# Editing a minibinder against a Bacillaceae phosphoglycerate mutase

Target, phosphoglycerate mutase from Bacillaceae: MKVLLIRHGVTSWNKEKRAQGSADIPLDEEGKAQARMLAARLKGEKWDVLCASPLLRAVETAEIIQYSVGAPVFYTDERLKEVDGGQIEGTTEEERVARWGKEWRGIDLGIEKPDKIMERTQDFMAALLNKSKGKRVIVVTHGGWIGNWLKAEEVEGVEGNLDNTSLTELEWRDGNWLCHTFNCVRHLSD

Starting binder, 94 residues: MLTEEKKEQLKKAEKKLGKKIIDEVFEELEENPEELIKEGFFNQKKDEIVDGKKYKILIVANDGEVYVQIQSEGDMFVFTLDLETLELIDVEEF

Folding the sequences together gives this model.
Amino acid sequence: MKVLLIRHGVTSWNKEKRAQGSADIPLDEEGKAQARMLAARLKGEKWDVLCASPLLRAVETAEIIQYSVGAPVFYTDERLKEVDGGQIEGTTEEERVARWGKEWRGIDLGIEKPDKIMERTQDFMAALLNKSKGKRVIVVTHGGWIGNWLKAEEVEGVEGNLDNTSLTELEWRDGNWLCHTFNCVRHLSD
Amino acid sequence: MLTEEKKEQLKKAEKKLGKKIIDEVFEELEENPEELIKEGFFNQKKDEIVDGKKYKILIVANDGEVYVQIQSEGDMFVFTLDLETLELIDVEEF
Repeated sequence: MKVLLIRHGVTSWNKEKRAQGSADIPLDEEGKAQARMLAARLKGEKWDVLCASPLLRAVETAEIIQYSVGAPVFYTDERLKEVDGGQIEGTTEEERVARWGKEWRGIDLGIEKPDKIMERTQDFMAALLNKSKGKRVIVVTHGGWIGNWLKAEEVEGVEGNLDNTSLTELEWRDGNWLCHTFNCVRHLSD
Repeated sequence: MLTEEKKEQLKKAEKKLGKKIIDEVFEELEENPEELIKEGFFNQKKDEIVDGKKYKILIVANDGEVYVQIQSEGDMFVFTLDLETLELIDVEEF
């Protein structure tokens, strides 16, 4: 099975460096343009399944891609949602420090626990492996989702932050996830 | 031509989604096939209500096949048709 993990296009909250989490912020015009560039890069490639986080920024990115790709199967899944940010949603780092202090990360602010993130990300990918054997799958989700899943699976060669509309290409082979491409944004350079 | 396994999948789809929506979508495709051919690639999403039940429908035509996805509540099925004949050739639950 081959999987593309895609981080949704840019939103106004990305530009303002505000934690988004479960807040349903749409793509801005730049984010839509990024998604169109990615869709143009994927045009003419055969993909069997396109699935996305139900959050609007991911759905909008996925629908733009779907228009070029025309995957036979297109759905959303709740397990693809971003890490729930609890009380930090809508805040910048500066605002969090001003409100709760420099050690705010040590306070229980309702942020989704690492065990829960690991469980649902791995559960989704296991279900995907079982349902879509030998298929080519596009998954549109979030930076926190992708980063946590790659870490939980101990995927080699995947270090650093993920850019908006970045493409991470993975293959399931012989019981392992192989990363062929990490955080690729070459569609934005043209 | 469906296999016996895929005929059972069709019966399951009719039971879970309702036969009426499946029939209405296929009849609409048969009445207006030129939309599927016109662009060489086709992608349509629509919402329908049949007998008070809500459906999300995706129709994709690509590479000589038509894919009809019908979703309601927790049930989702994809029907594959031949683009030229509109004959049903596969049914799969997702």

The site ran from a target helix (E63 to V69) through a short loop (G70 to P72) into a strand (V73 to Y75), with K131 nearby. The binder met it with the strands and loops of its sheet. Every structure here was computed, and every effect on binding was judged from a modelled interface, never measured. Each candidate was built on the best design so far, called the template.

## F41Y/N62I/M76Q

With F41Y/N62I/M76Q, the binder was predicted to bind far worse. Binder F41 had rested on target Y67, V69 and G70, binder N62 had grazed the last two, and binder M76 had lain against target Y75. Polar glutamine may have suited that ring poorly, but the candidate had no reliable pose, and no edit could be singled out.

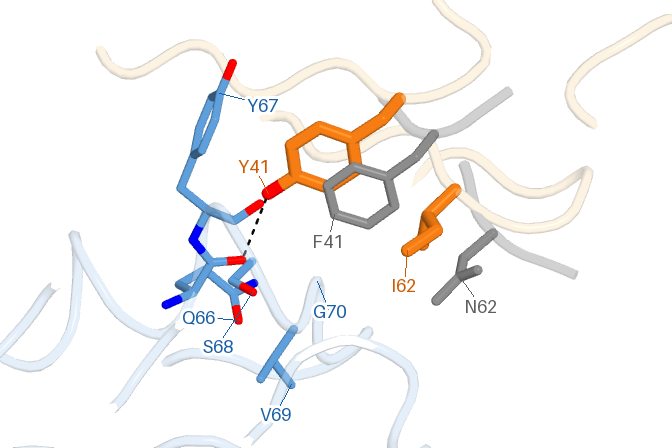
F41Y and N62I near target Y67, V69 and G70, with old side chains gray, new ones orange and target residues blue. Here and below, any dashes link polar atoms that lie close in one sampled model; only those that persist from model to model count as bonds in the text.

## F94W

For the F94W variant, predicted affinity rose, and it became the template. The binder's terminal phenylalanine had touched target V73 and K131. Tryptophan kept both and also reached V49 and Y75, suggesting that the larger ring covered more of this mostly nonpolar patch.

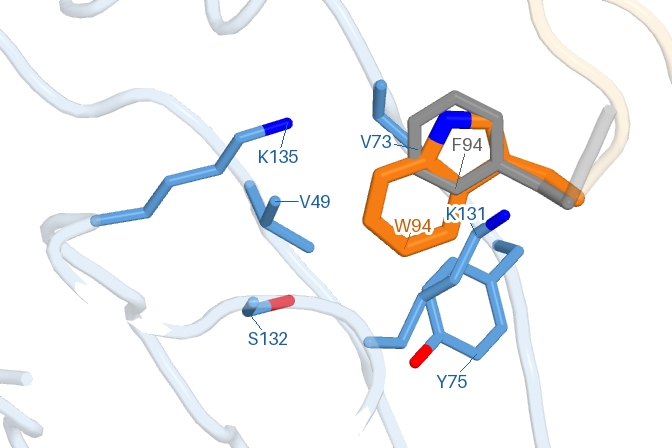
F94W among target V49, V73, Y75 and K131.

## L58V/M76E/E93T

Engineered into the template, L58V/M76E/E93T greatly loosened modelled binding and left no trustworthy pose. The edits shortened the side chain that had met target F74, put a charge where methionine had met target Y75, and replaced a residue whose backbone bonded to target K131. Any of these could have contributed.

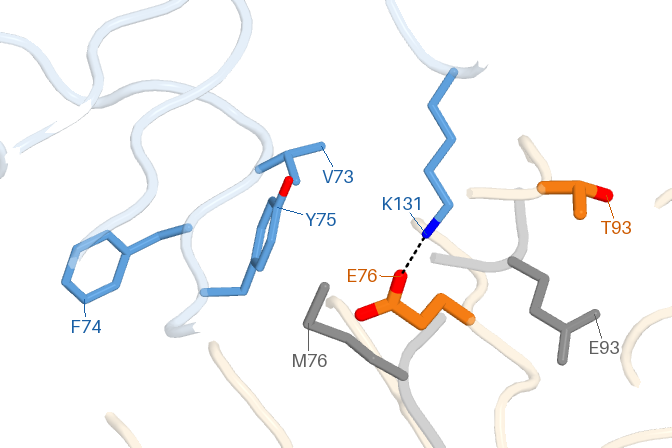
M76E and E93T beside target F74, Y75 and K131.

## K6R/F41L/N43Q

With K6R/F41L/N43Q, binding was expected to be better, and all three were carried forward. On the binder's first strand, N43 had hydrogen-bonded to the backbone of target Q66. The longer glutamine kept that bond, added others to the Q66 side chain and the target Y67 backbone, and nestled against Q66. Binder L41 retained target G70 but let go of V69, while binder position 6 made no lasting contact. Glutamine's reach was the likeliest benefit, though it was not tested alone.

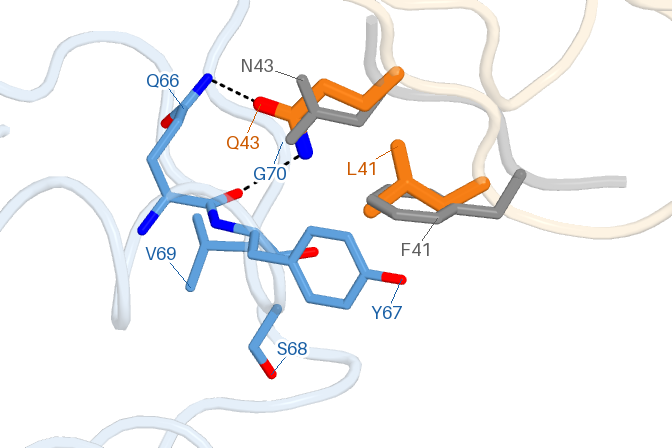
F41L and N43Q along target Q66 to G70.

## Q43F/E93D/W94D

With Q43F/E93D/W94D, the model had the binder binding far worse, with no dependable placement. Phenylalanine could not supply the side-chain hydrogen bonds of binder Q43, and aspartate offered a small, charged group where W94 had covered target V49, V73 and Y75. Both were plausible causes, inseparable from the shortening of binder E93.

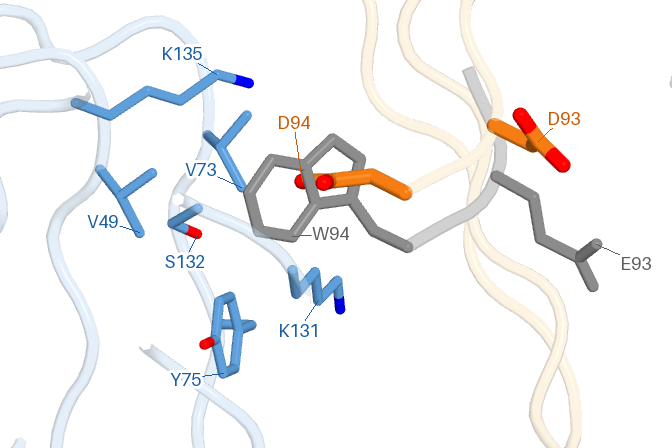
W94D and E93D near target V49, V73, Y75 and K131.

## Y67F/Q69F/V78A/E93Y

For the Y67F/Q69F/V78A/E93Y variant, computed affinity fell sharply. Binder Y67 had leaned on target P72, binder V78 had brushed P72 and V73, and the backbone of binder E93 had bonded to target K131. Binder Q69 had hydrogen-bonded to the backbone of target F74, which a phenyl ring cannot do. That loss was a suspect, but the pose was too uncertain to tell.

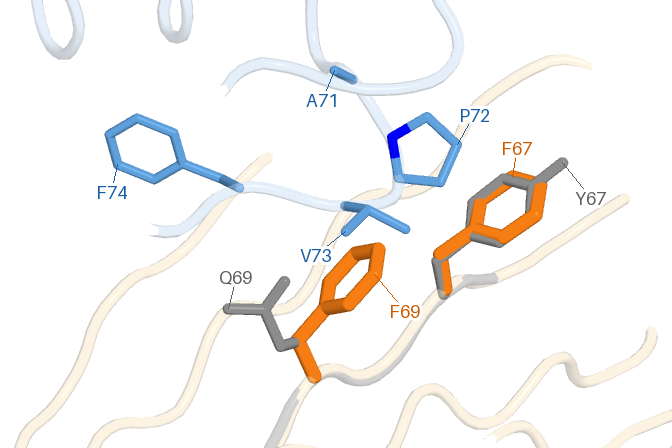
Q69F and Y67F, laid onto the template's pose, by target P72 to F74.

## Q43E

Engineered into the template, Q43E loosened predicted binding severely. The hydrogen bonds from binder Q43 to target Q66 and Y67 vanished, and glutamate only skimmed those residues. Glutamate has nearly the shape of glutamine, but it is charged and lacks the amide NH2. The inference was that this end of the target helix, where backbone carbonyls are typically exposed, needed a hydrogen-bond donor.

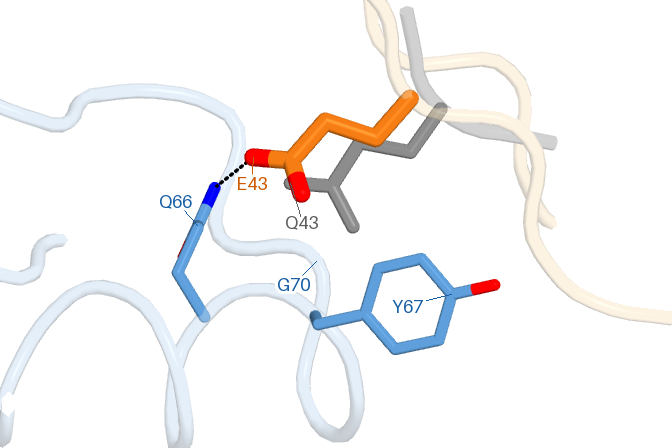
Q43E facing target Q66, Y67 and G70.

## Q9L/I21Y/L41F

With Q9L/I21Y/L41F, modelled binding was poorer. Binder L41 had sat on target G70, whereas the restored phenylalanine found no stable contact, and binder Q43 lost its bonds to target Q66. New contacts did not compensate: binder F42 met target Y67, binder K46 paired with target E63, and binder D63 with target K46. Binder positions 9 and 21 stayed off the interface, so the cause of the rearrangement was unclear.

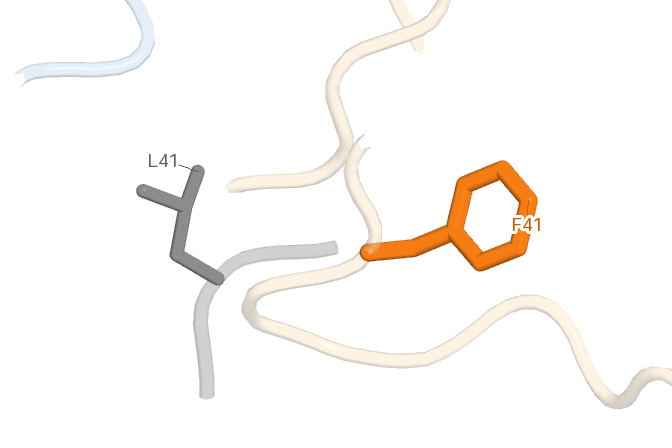
L41F, with the template laid onto the new pose and no target residue close enough to draw.

## I37K/M76I/L83V

With I37K/M76I/L83V, the binder was predicted to bind better, and this became the template. Binder I76 lay against target Y75, as methionine had, and neither binder position 37 nor 83 engaged the target before or after. Isoleucine is nonpolar and favors strands, which may have helped, but the contacts did not explain the gain.

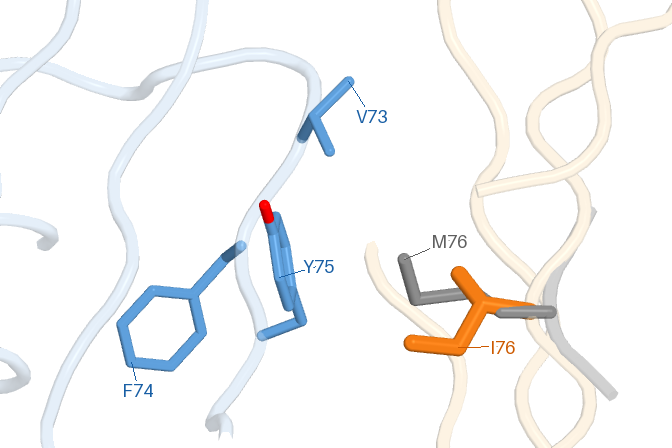
M76I beside target V73, F74 and Y75.

## Q43E/Y67F/W94V

For the Q43E/Y67F/W94V variant, predicted affinity dropped steeply. Binder E43 made none of glutamine's contacts, and the salt bridge from binder K45 to target E63 disappeared. Binder V94 held target V73 and Y75 but fell short of V49 and K131, while binder F67 still met target P72. Since Q43E had been so costly alone, the other edits could not be judged.

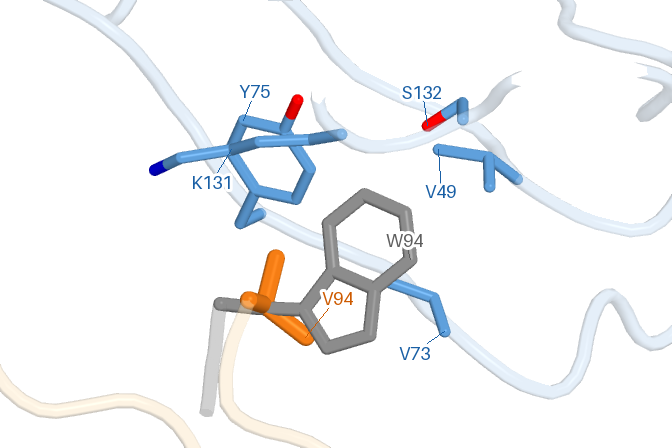
W94V among target V49, V73, Y75 and K131.

## I21Y/L58I/D63N

Engineered into the template, I21Y/L58I/D63N weakened computed binding. Binder I58 settled against target F74, where leucine by now only brushed F74 and its neighbors. Binder N63 lost aspartate's faint contact with target K46, and binder position 21 again made no steady contact. Removing a negative charge near that lysine may have hurt, as may I21Y, which had also appeared in an earlier losing candidate.

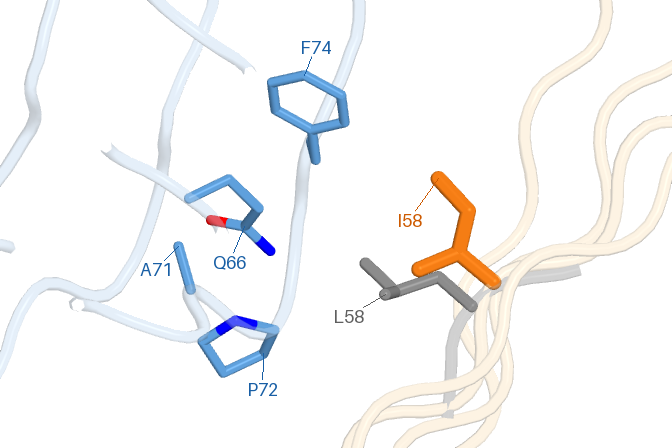
L58I near target Q66, A71, P72 and F74.

## Q9L/N62Q/E65K/Q71I

With Q9L/N62Q/E65K/Q71I, binding was expected to improve, and all four edits joined the template. Binder I71 lightly touched target F74 and Y75, where glutamine had reached only F74, and binder Q62 just reached target K46. Binder positions 9 and 65 stayed clear of the target, and binder Q43 gave up its bond to the target Y67 backbone. A nonpolar side chain may have suited the aromatic pair, but such light contacts explained little.

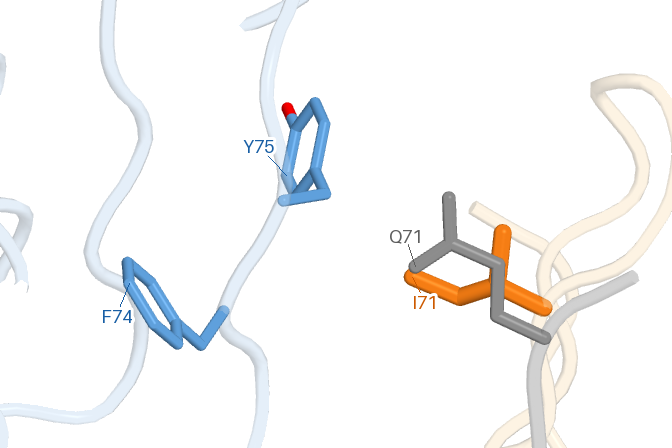
Q71I beside target F74 and Y75.

## Y67F/Q69M/V78A/E93A

With Y67F/Q69M/V78A/E93A, the binder was predicted to bind much worse, and no credible pose emerged. Methionine lacked the amide with which binder Q69 had bonded to the target F74 backbone. Yet Y67F and V78A, near target P72, and a change at binder E93, by target K131, again came with it, so the blame remained shared.

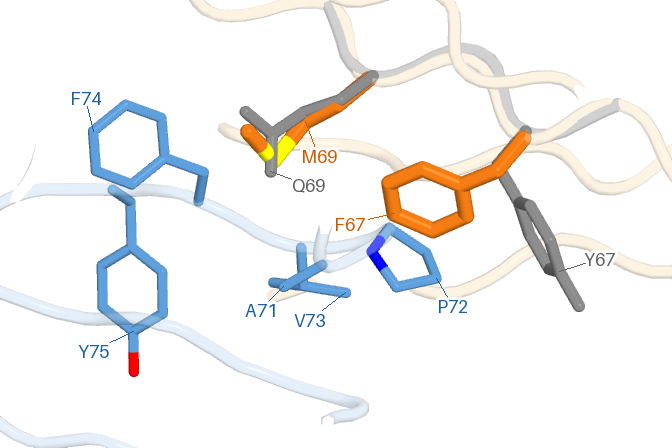
Q69M and Y67F, laid onto the template's pose, along target A71 to Y75.

## L41A/K45A/Q69H/I71V

For the L41A/K45A/Q69H/I71V variant, modelled affinity fell heavily, and the binder could not be placed with confidence. The edits trimmed the leucine on target G70, removed the lysine paired with target E63, and shortened the isoleucine near target F74 and Y75. Histidine can hydrogen-bond, but may not have matched the geometry of binder Q69. Several anchors were probably weakened together.

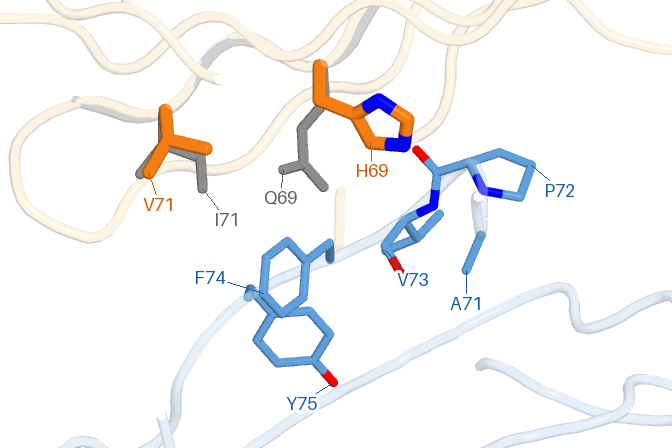
Q69H and I71V, laid onto the template's pose, along target A71 to Y75.

## Q43N/K45I/Y67H

Engineered into the template, Q43N/K45I/Y67H loosened predicted binding. Binder N43 kept the bond to the target Q66 backbone but lost glutamine's other contacts with that residue. Binder I45 traded the salt bridge with target E63 for contact with target F74, and binder H67 stayed on target P72. The lost polar contacts seemed to outweigh the new nonpolar one.

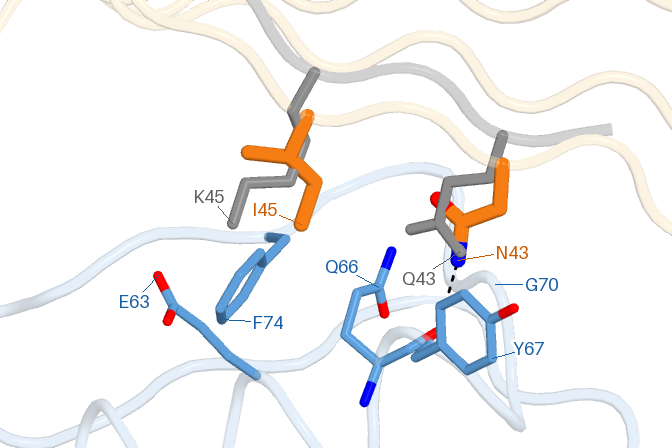
Q43N and K45I near target E63, Q66 and F74.

## The final design

The best design was the template left by Q9L/N62Q/E65K/Q71I, which also carried F94W, K6R/F41L/N43Q and I37K/M76I/L83V. It was predicted to bind far better than the start, with a confidently modelled interface.

Final binder: MLTEERKELLKKAEKKLGKKIIDEVFEELEENPEELKKEGLFQQKKDEIVDGKKYKILIVAQDGKVYVQIISEGDIFVFTLDVETLELIDVEEW

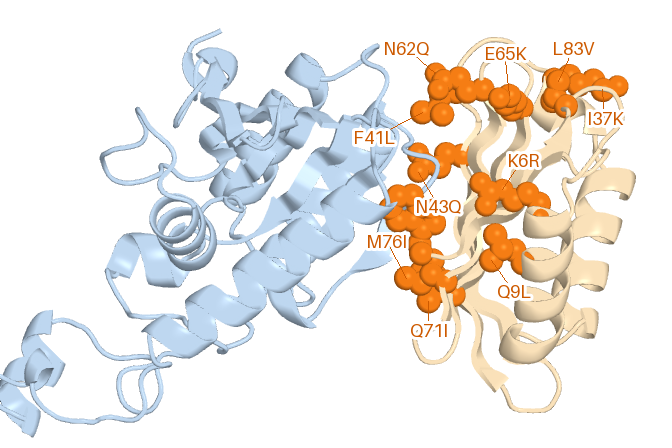
The final complex, with the target pale blue, the binder pale orange and side chains that differ from the start as orange spheres.

## What this target wants

The predictions favored a neutral amide at binder position 43, preferably glutamine, bonded to target Q66, and tryptophan at binder position 94, spanning target V49, V73, Y75 and K131. Only these positions were tested by single edits.

On less direct evidence, the models favored nonpolar cover between them: binder L41 and V60 on target G70, the ring of binder Y67 on target P72, and binder I76 on target Y75. Binder Q69 bonded to the target F74 backbone, and the backbone of binder E93 to target K131. Binder K45, D63 and E92 formed salt bridges with target E63, K46 and K135, respectively.

The clearest thing to avoid was glutamate at binder position 43. Polar or charged residues at 76, small ones at 94, and any replacement of binder K45, Q69 or E93 also went with poorer predicted binding, though always alongside other edits.